# Tuning a nanobody against a GIY-YIG domain protein

The starting design was a 126-residue nanobody, modelled with its CDR3 loop lying across the strands and helices of a GIY-YIG domain-containing protein from Veillonella.

Target: MSQFYTYMVECADGSLYTGWTVDLKQRVAAHNGEIPGGSKYTRTRRPVSLVWFTAFDRKQDAQSMEYQVKRMPREQKRALVAAFAKANPTLIDDILQGV

Starting design: EVQLVESGGGLVQPGGSLRLSCAASGFTFNIFNEIHWVRRAPGKGEELVARLQLYNGKTYYADSVKGRFTISADISKNTAYLQMNSLRVEDTAVYYCARVFIGVPAGLSNSGGSHWGQGTLVTVSS

Predicted complex (target, then binder):
Amino acid sequence: MSQFYTYMVECADGSLYTGWTVDLKQRVAAHNGEIPGGSKYTRTRRPVSLVWFTAFDRKQDAQSMEYQVKRMPREQKRALVAAFAKANPTLIDDILQGV
Amino acid sequence: EVQLVESGGGLVQPGGSLRLSCAASGFTFNIFNEIHWVRRAPGKGEELVARLQLYNGKTYYADSVKGRFTISADISKNTAYLQMNSLRVEDTAVYYCARVFIGVPAGLSNSGGSHWGQGTLVTVSS
């Protein structure tokens, strides 16, 4: 079945950008300008790195999570990133390096 | 419709064993899932008993069950298990299986995806 992701990238200036996608690797590459389709926010703040994600079976769940995460205070977003890295220390590298 | 159905509960004497099953339908377990076993004993809140991360196979067990309980999954049967050995009276509880997506923030319990079964009763009594 298709997977729908909500994610955060950390930009070069230390800011966090939240989005959703069907393809994490493609989306991160787009944000970094390696392929078309990035965002205006991340374009001027490259490089960006994937720092958190979750996955859902339904698009609406990923979009709902994106909306809720965007509204989090910065400190709460940072705590989420830290907890994800602690629980899943190699997962992001495996997804991105496994190309 | 997404469903999880637990089975294998029952009455057992102290020192006995039971294997709980959690059959999933409406979705297939995948590497972005965690499987949780949670129990609720009379007069107590919920306790996370066992956790399995499907991505890496890592497990977590509550201290109260460590060494006695084993969580596993058979992906080809879309089923998770809790093997319970050396059962004690204090293990008496309703046991629930849940599928949880990795990375979901704590406190966003109503954010999509998490599903719980209806529970299976385990009674340990002499």

In CDR3, I102 and G103 made backbone hydrogen bonds to target strand residues T54 and W52, while P105 and L108 rested near target M65. F32 in CDR1 and Y55 in CDR2 added aromatic packing. Numbering is sequential along each chain, not an antibody scheme.

Each round made one or more swaps in the baseline, the best design so far. However believable, the structures and binding effects were all computed, never measured.

## Round 1

The first swap was Q to M at position 53, in CDR2, where glutamine grazed target A87 and N88. It was predicted to be harmless but brought no gain, so it was dropped. Methionine settled against A87, apparently adding little.

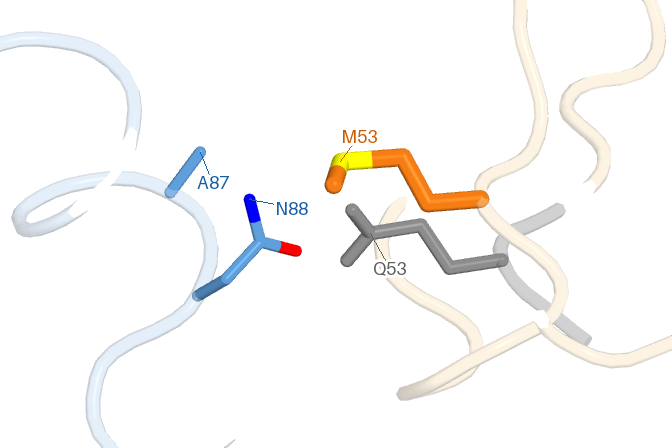
Q (gray) to M (orange) at position 53, with target A87 and N88 in blue. In every panel, a dashed line is a polar contact in that particular model; the discussion ignores those that don't recur across predictions.

## Round 2

G to H at position 103 replaced the glycine bonded to target W52. The swap was predicted to be harmful. Histidine kept that bond and reached target F53, F84 and N88, but binder I102 and P105 lost packing, suggesting that it crowded the loop.

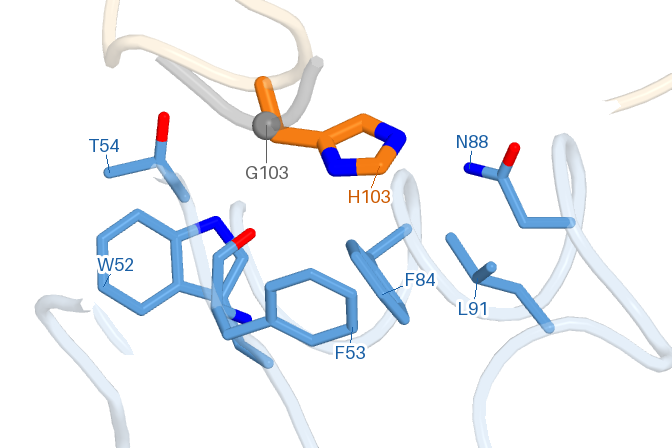
G to H at position 103, with target W52, F53, F84 and N88.

## Round 3

This round combined I to K at position 31, Q to D at position 53 and K to N at position 58. Of the old residues, only Q53 brushed the target, at A87 and N88. The set was predicted to be harmless, and the baseline stayed. K31 hydrogen-bonded to the backbone of target V99, perhaps offsetting packing lost by binder P105 and L108.

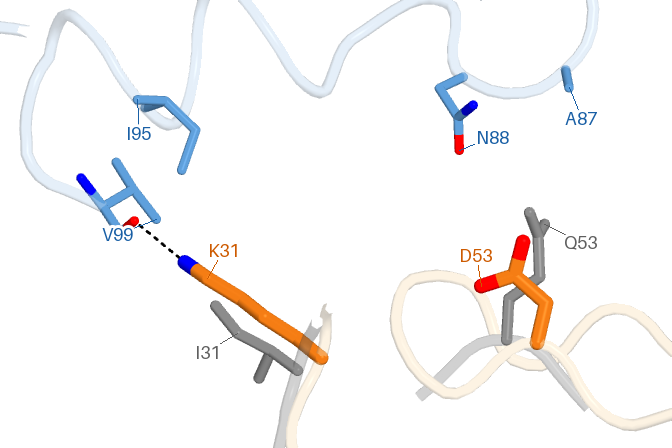
I to K at position 31 and Q to D at position 53, with target A87, N88 and V99.

## Round 4

I to L at position 102 reshaped a side chain resting on target F53. This was predicted to be harmful. Leucine held the backbone bond but traded F53 for target F84 and L91. Its branch lies farther from the backbone, which may fit less well beside a strand.

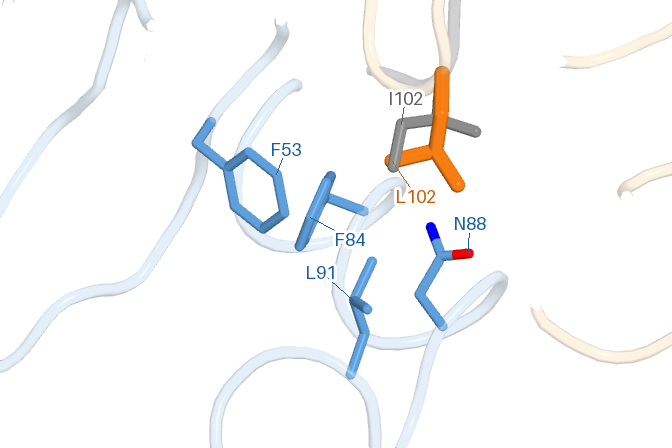
I to L at position 102, with target F53, F84 and L91.

## Round 5

R to F at position 99 removed the CDR3 salt bridge to target D57. It was predicted to be very harmful, and the nanobody could no longer be placed reliably. A neutral ring cannot pair with a carboxylate as arginine does, so an anchor was probably lost.

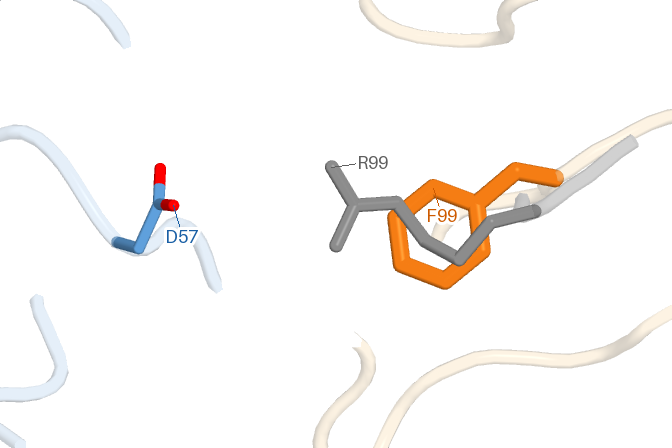
R to F at position 99, with target D57.

## Round 6

I to V at position 102 shortened the residue lying on target F53. Predicted to be helpful, the swap entered the baseline. Valine kept F53 and the backbone bond and added target L91, while binder Q53, Y55 and F101 gained contacts. Keeping isoleucine's beta branch with less bulk may have let the nanobody sit closer.

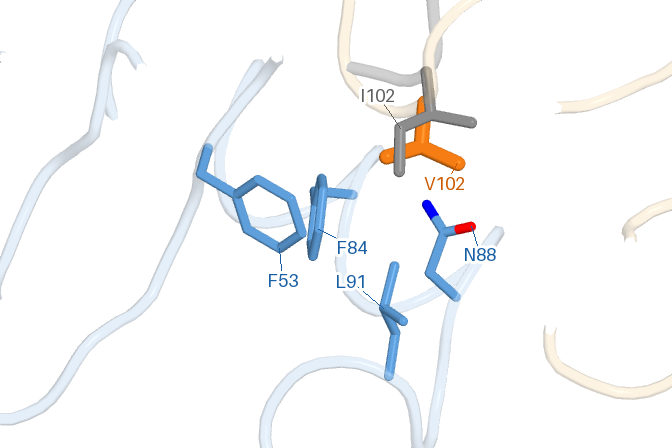
I to V at position 102, with target F53 and L91.

## Round 7

P to M at position 105 replaced a proline nestled among target W52, M65, M72 and L80. The change was predicted to be harmful. Methionine packed only against target L80 and A83, suggesting that the compact ring had both filled this site and stiffened the loop.

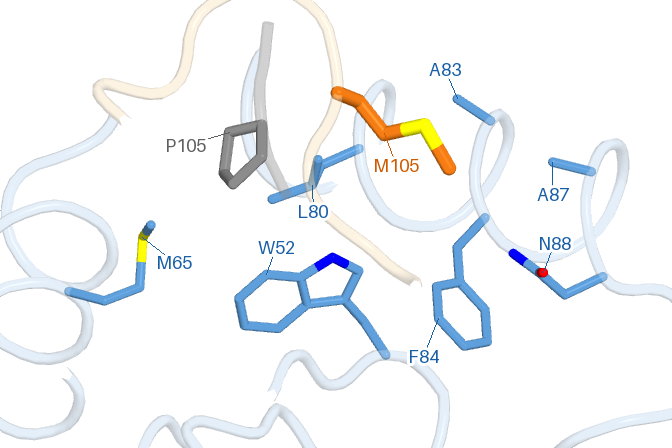
P to M at position 105, with target W52, M65, L80 and A83.

## Round 8

Binder V102 lay against target F53 and L91. Swapping V to M at position 102 was predicted to be strongly harmful. Methionine retained L91 and the backbone bond but, like leucine, left F53, again pointing to a preference for beta branching.

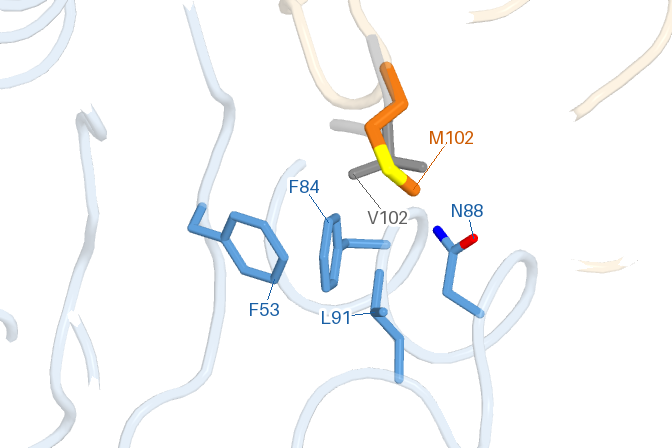
V to M at position 102, with target F53 and L91.

## Round 9

I to L at position 31 altered a CDR1 residue that skimmed target L91 and V99. It was predicted to be harmful. Leucine skimmed the same residues, so the contacts offered no explanation.

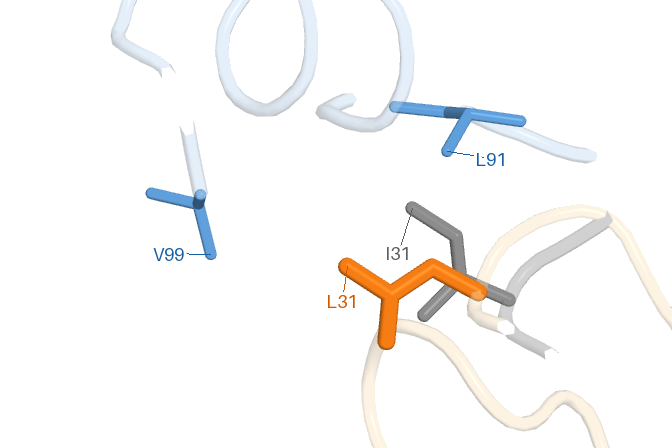
I to L at position 31, with target L91 and V99.

## Round 10

F to W at position 32 enlarged a ring seated on target Y5, F53 and I95. The effect was predicted to be harmful. Tryptophan also reached target Q3, A55 and L91, but binder Q53 lost a hydrogen bond and F101 lost packing. The larger ring may have nudged the other loops away.

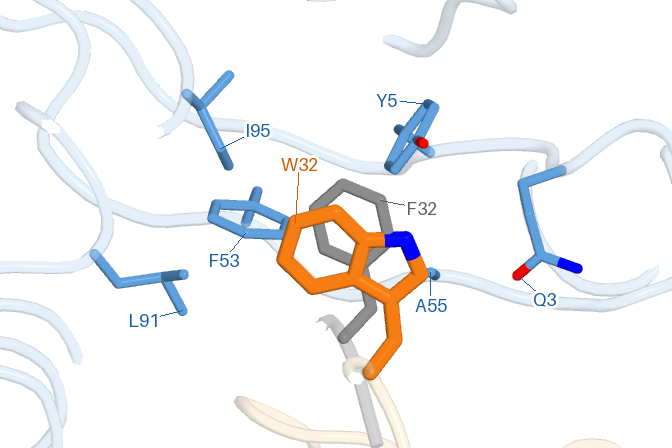
F to W at position 32, with target Y5, F53, L91 and I95.

## Round 11

G to D at position 103 added a charge where the binder backbone met target W52. This was predicted to be severely harmful, and no dependable binding arrangement emerged. Aspartate probably lacked room, and burying its charge would be costly.

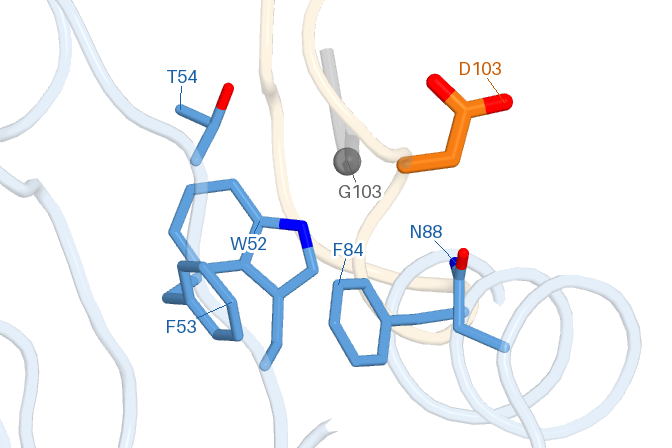
G to D at position 103, laid onto the earlier design's pose, with target W52, F53 and T54.

## Round 12

G to D at position 112 changed a CDR3 glycine in light contact with target F56 and D61. It was predicted to be highly harmful. The aspartate pressed against D61, making repulsion between like charges the likely cause.

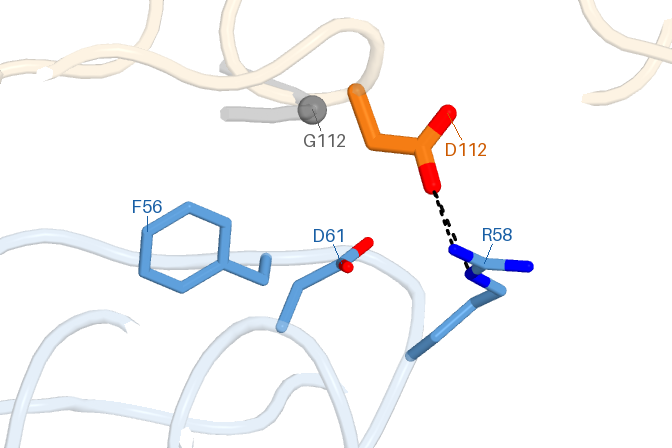
G to D at position 112, with target F56, R58 and D61.

## Round 13

Binder L108 leaned on target M65 and Q68. Swapping L to Q at position 108 was predicted to be harmful. Glutamine hydrogen-bonded to Q68, which apparently did not repay the lost hydrophobic packing on that helix.

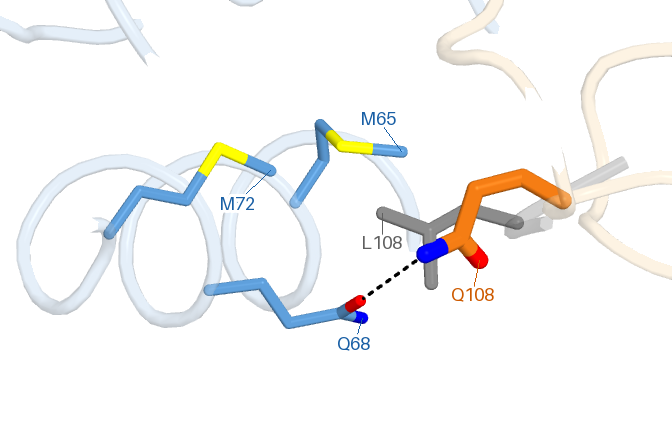
L to Q at position 108, with target M65, Q68 and M72.

## Round 14

G to W at position 112 put a large ring where glycine had grazed target F56 and D61. It was predicted to be harmless but no better, and was not kept. Tryptophan covered target F56, D61, S64, M65 and Q68, yet binder F101, V102 and P105 lost packing, possibly cancelling the gain.

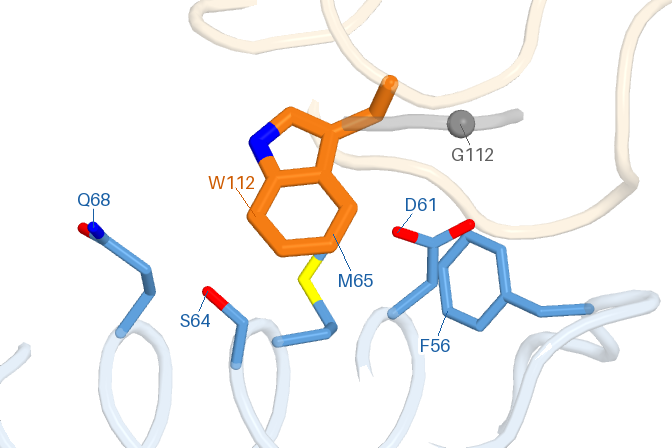
G to W at position 112, with target F56, D61, S64, M65 and Q68.

## Round 15

G to Y at position 103 again replaced the glycine bonded to target W52. The swap was predicted to be very harmful, leaving the nanobody's placement uncertain. Taken with histidine and aspartate, this suggested little room for a side chain here.

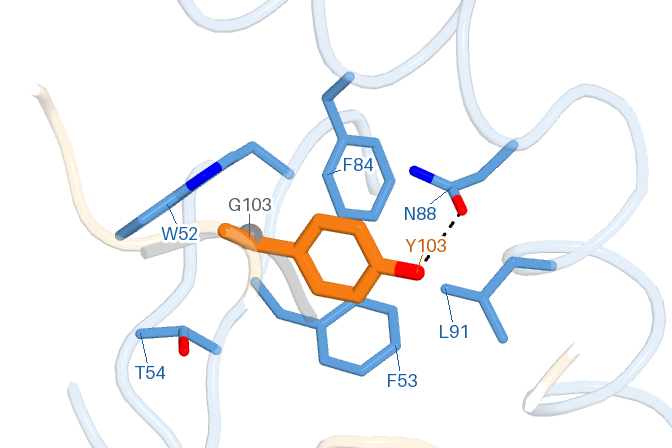
G to Y at position 103, laid onto the earlier design's pose, with target W52, F84 and N88.

## Round 16

G to F at position 113 replaced a CDR3 glycine that just reached target F56. This was predicted to be helpful and joined V102 in the baseline. The ring packed against target F56, D61, S64 and M65. Covering this partly hydrophobic patch between strand and helix probably outweighed some packing lost elsewhere.

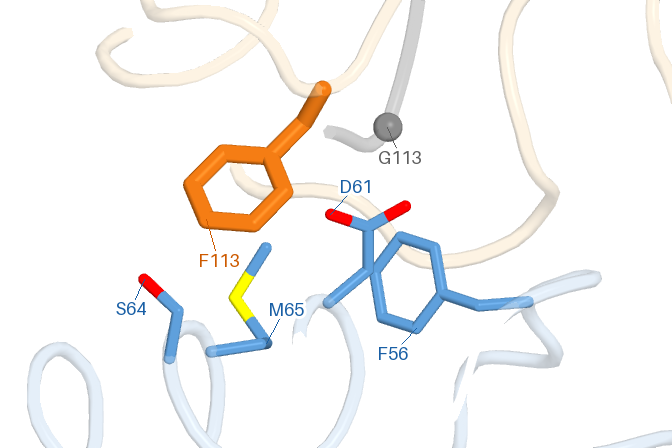
G to F at position 113, with the old binder laid onto the new pose beside target F56, D61, S64 and M65.

## Round 17

This round combined Q to I at position 53, G to E at position 107 and G to Y at position 112. Glutamine had hydrogen-bonded to target A87 and N88, while neither glycine had a lasting contact. The set was predicted to be helpful and became the baseline.

I53 rested on target A87, E107 brushed target M72, and Y112 lay against target S64. Binder N56 and K58 gained hydrogen bonds to the target backbone at A87 and K86. CDR2 may have seated better, but no single swap could be credited.

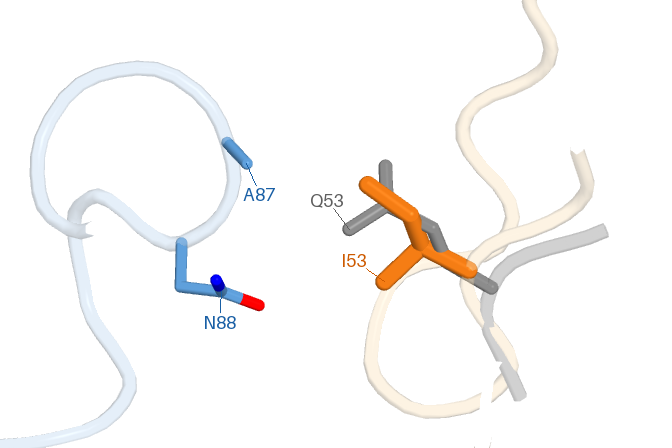
Q to I at position 53, with target A87 and N88.

## Round 18

V to D at position 104 replaced a valine tucked against target F56 and M65. It was predicted to be very harmful. Aspartate left both and only grazed target T54, while binder F101, L108 and F113 lost some packing. Its charge probably did not suit this oily surface.

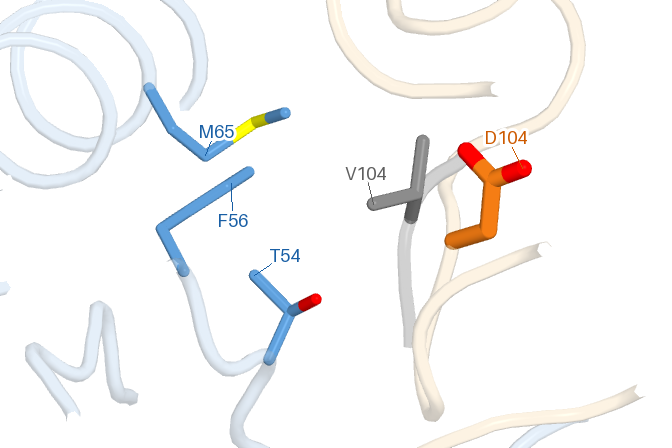
V to D at position 104, with target T54, F56 and M65.

## The resulting design

The best design came from round 17: EVQLVESGGGLVQPGGSLRLSCAASGFTFNIFNEIHWVRRAPGKGEELVARLILYNGKTYYADSVKGRFTISADISKNTAYLQMNSLRVEDTAVYYCARVFVGVPAELSNSYFSHWGQGTLVTVSS

It carried I53, V102, E107, Y112 and F113. Its interface was modelled with confidence, and it was predicted to be far better than the start.

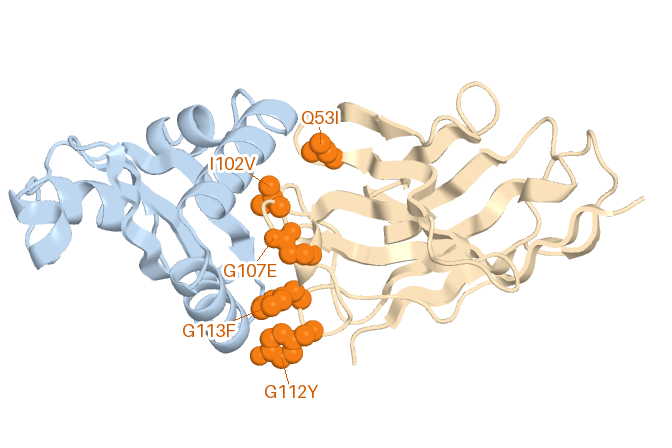
The final complex, with the target pale blue, the binder pale orange and the changed side chains as orange spheres.

## What this target wants

The predictions favored a CDR3 fitted closely to the target's W52 to F56 strand. On the binder, that meant arginine at 99 facing target D57, a small beta-branched residue at 102 and glycine at 103. Hydrophobic V104, P105 and L108 and aromatic F101 and F113 covered the patch around target F56 and M65. In CDR1, phenylalanine was preferred to tryptophan at 32, while position 53 in CDR2 was more tolerant.

The predictions disfavored aspartate at binder positions 104 and 112, every side chain tried at 103, leucine or methionine at 102, and a polar replacement at 108. Larger side chains were most promising where they covered unused target surface, as at 113, but extra contacts alone did not ensure a predicted gain.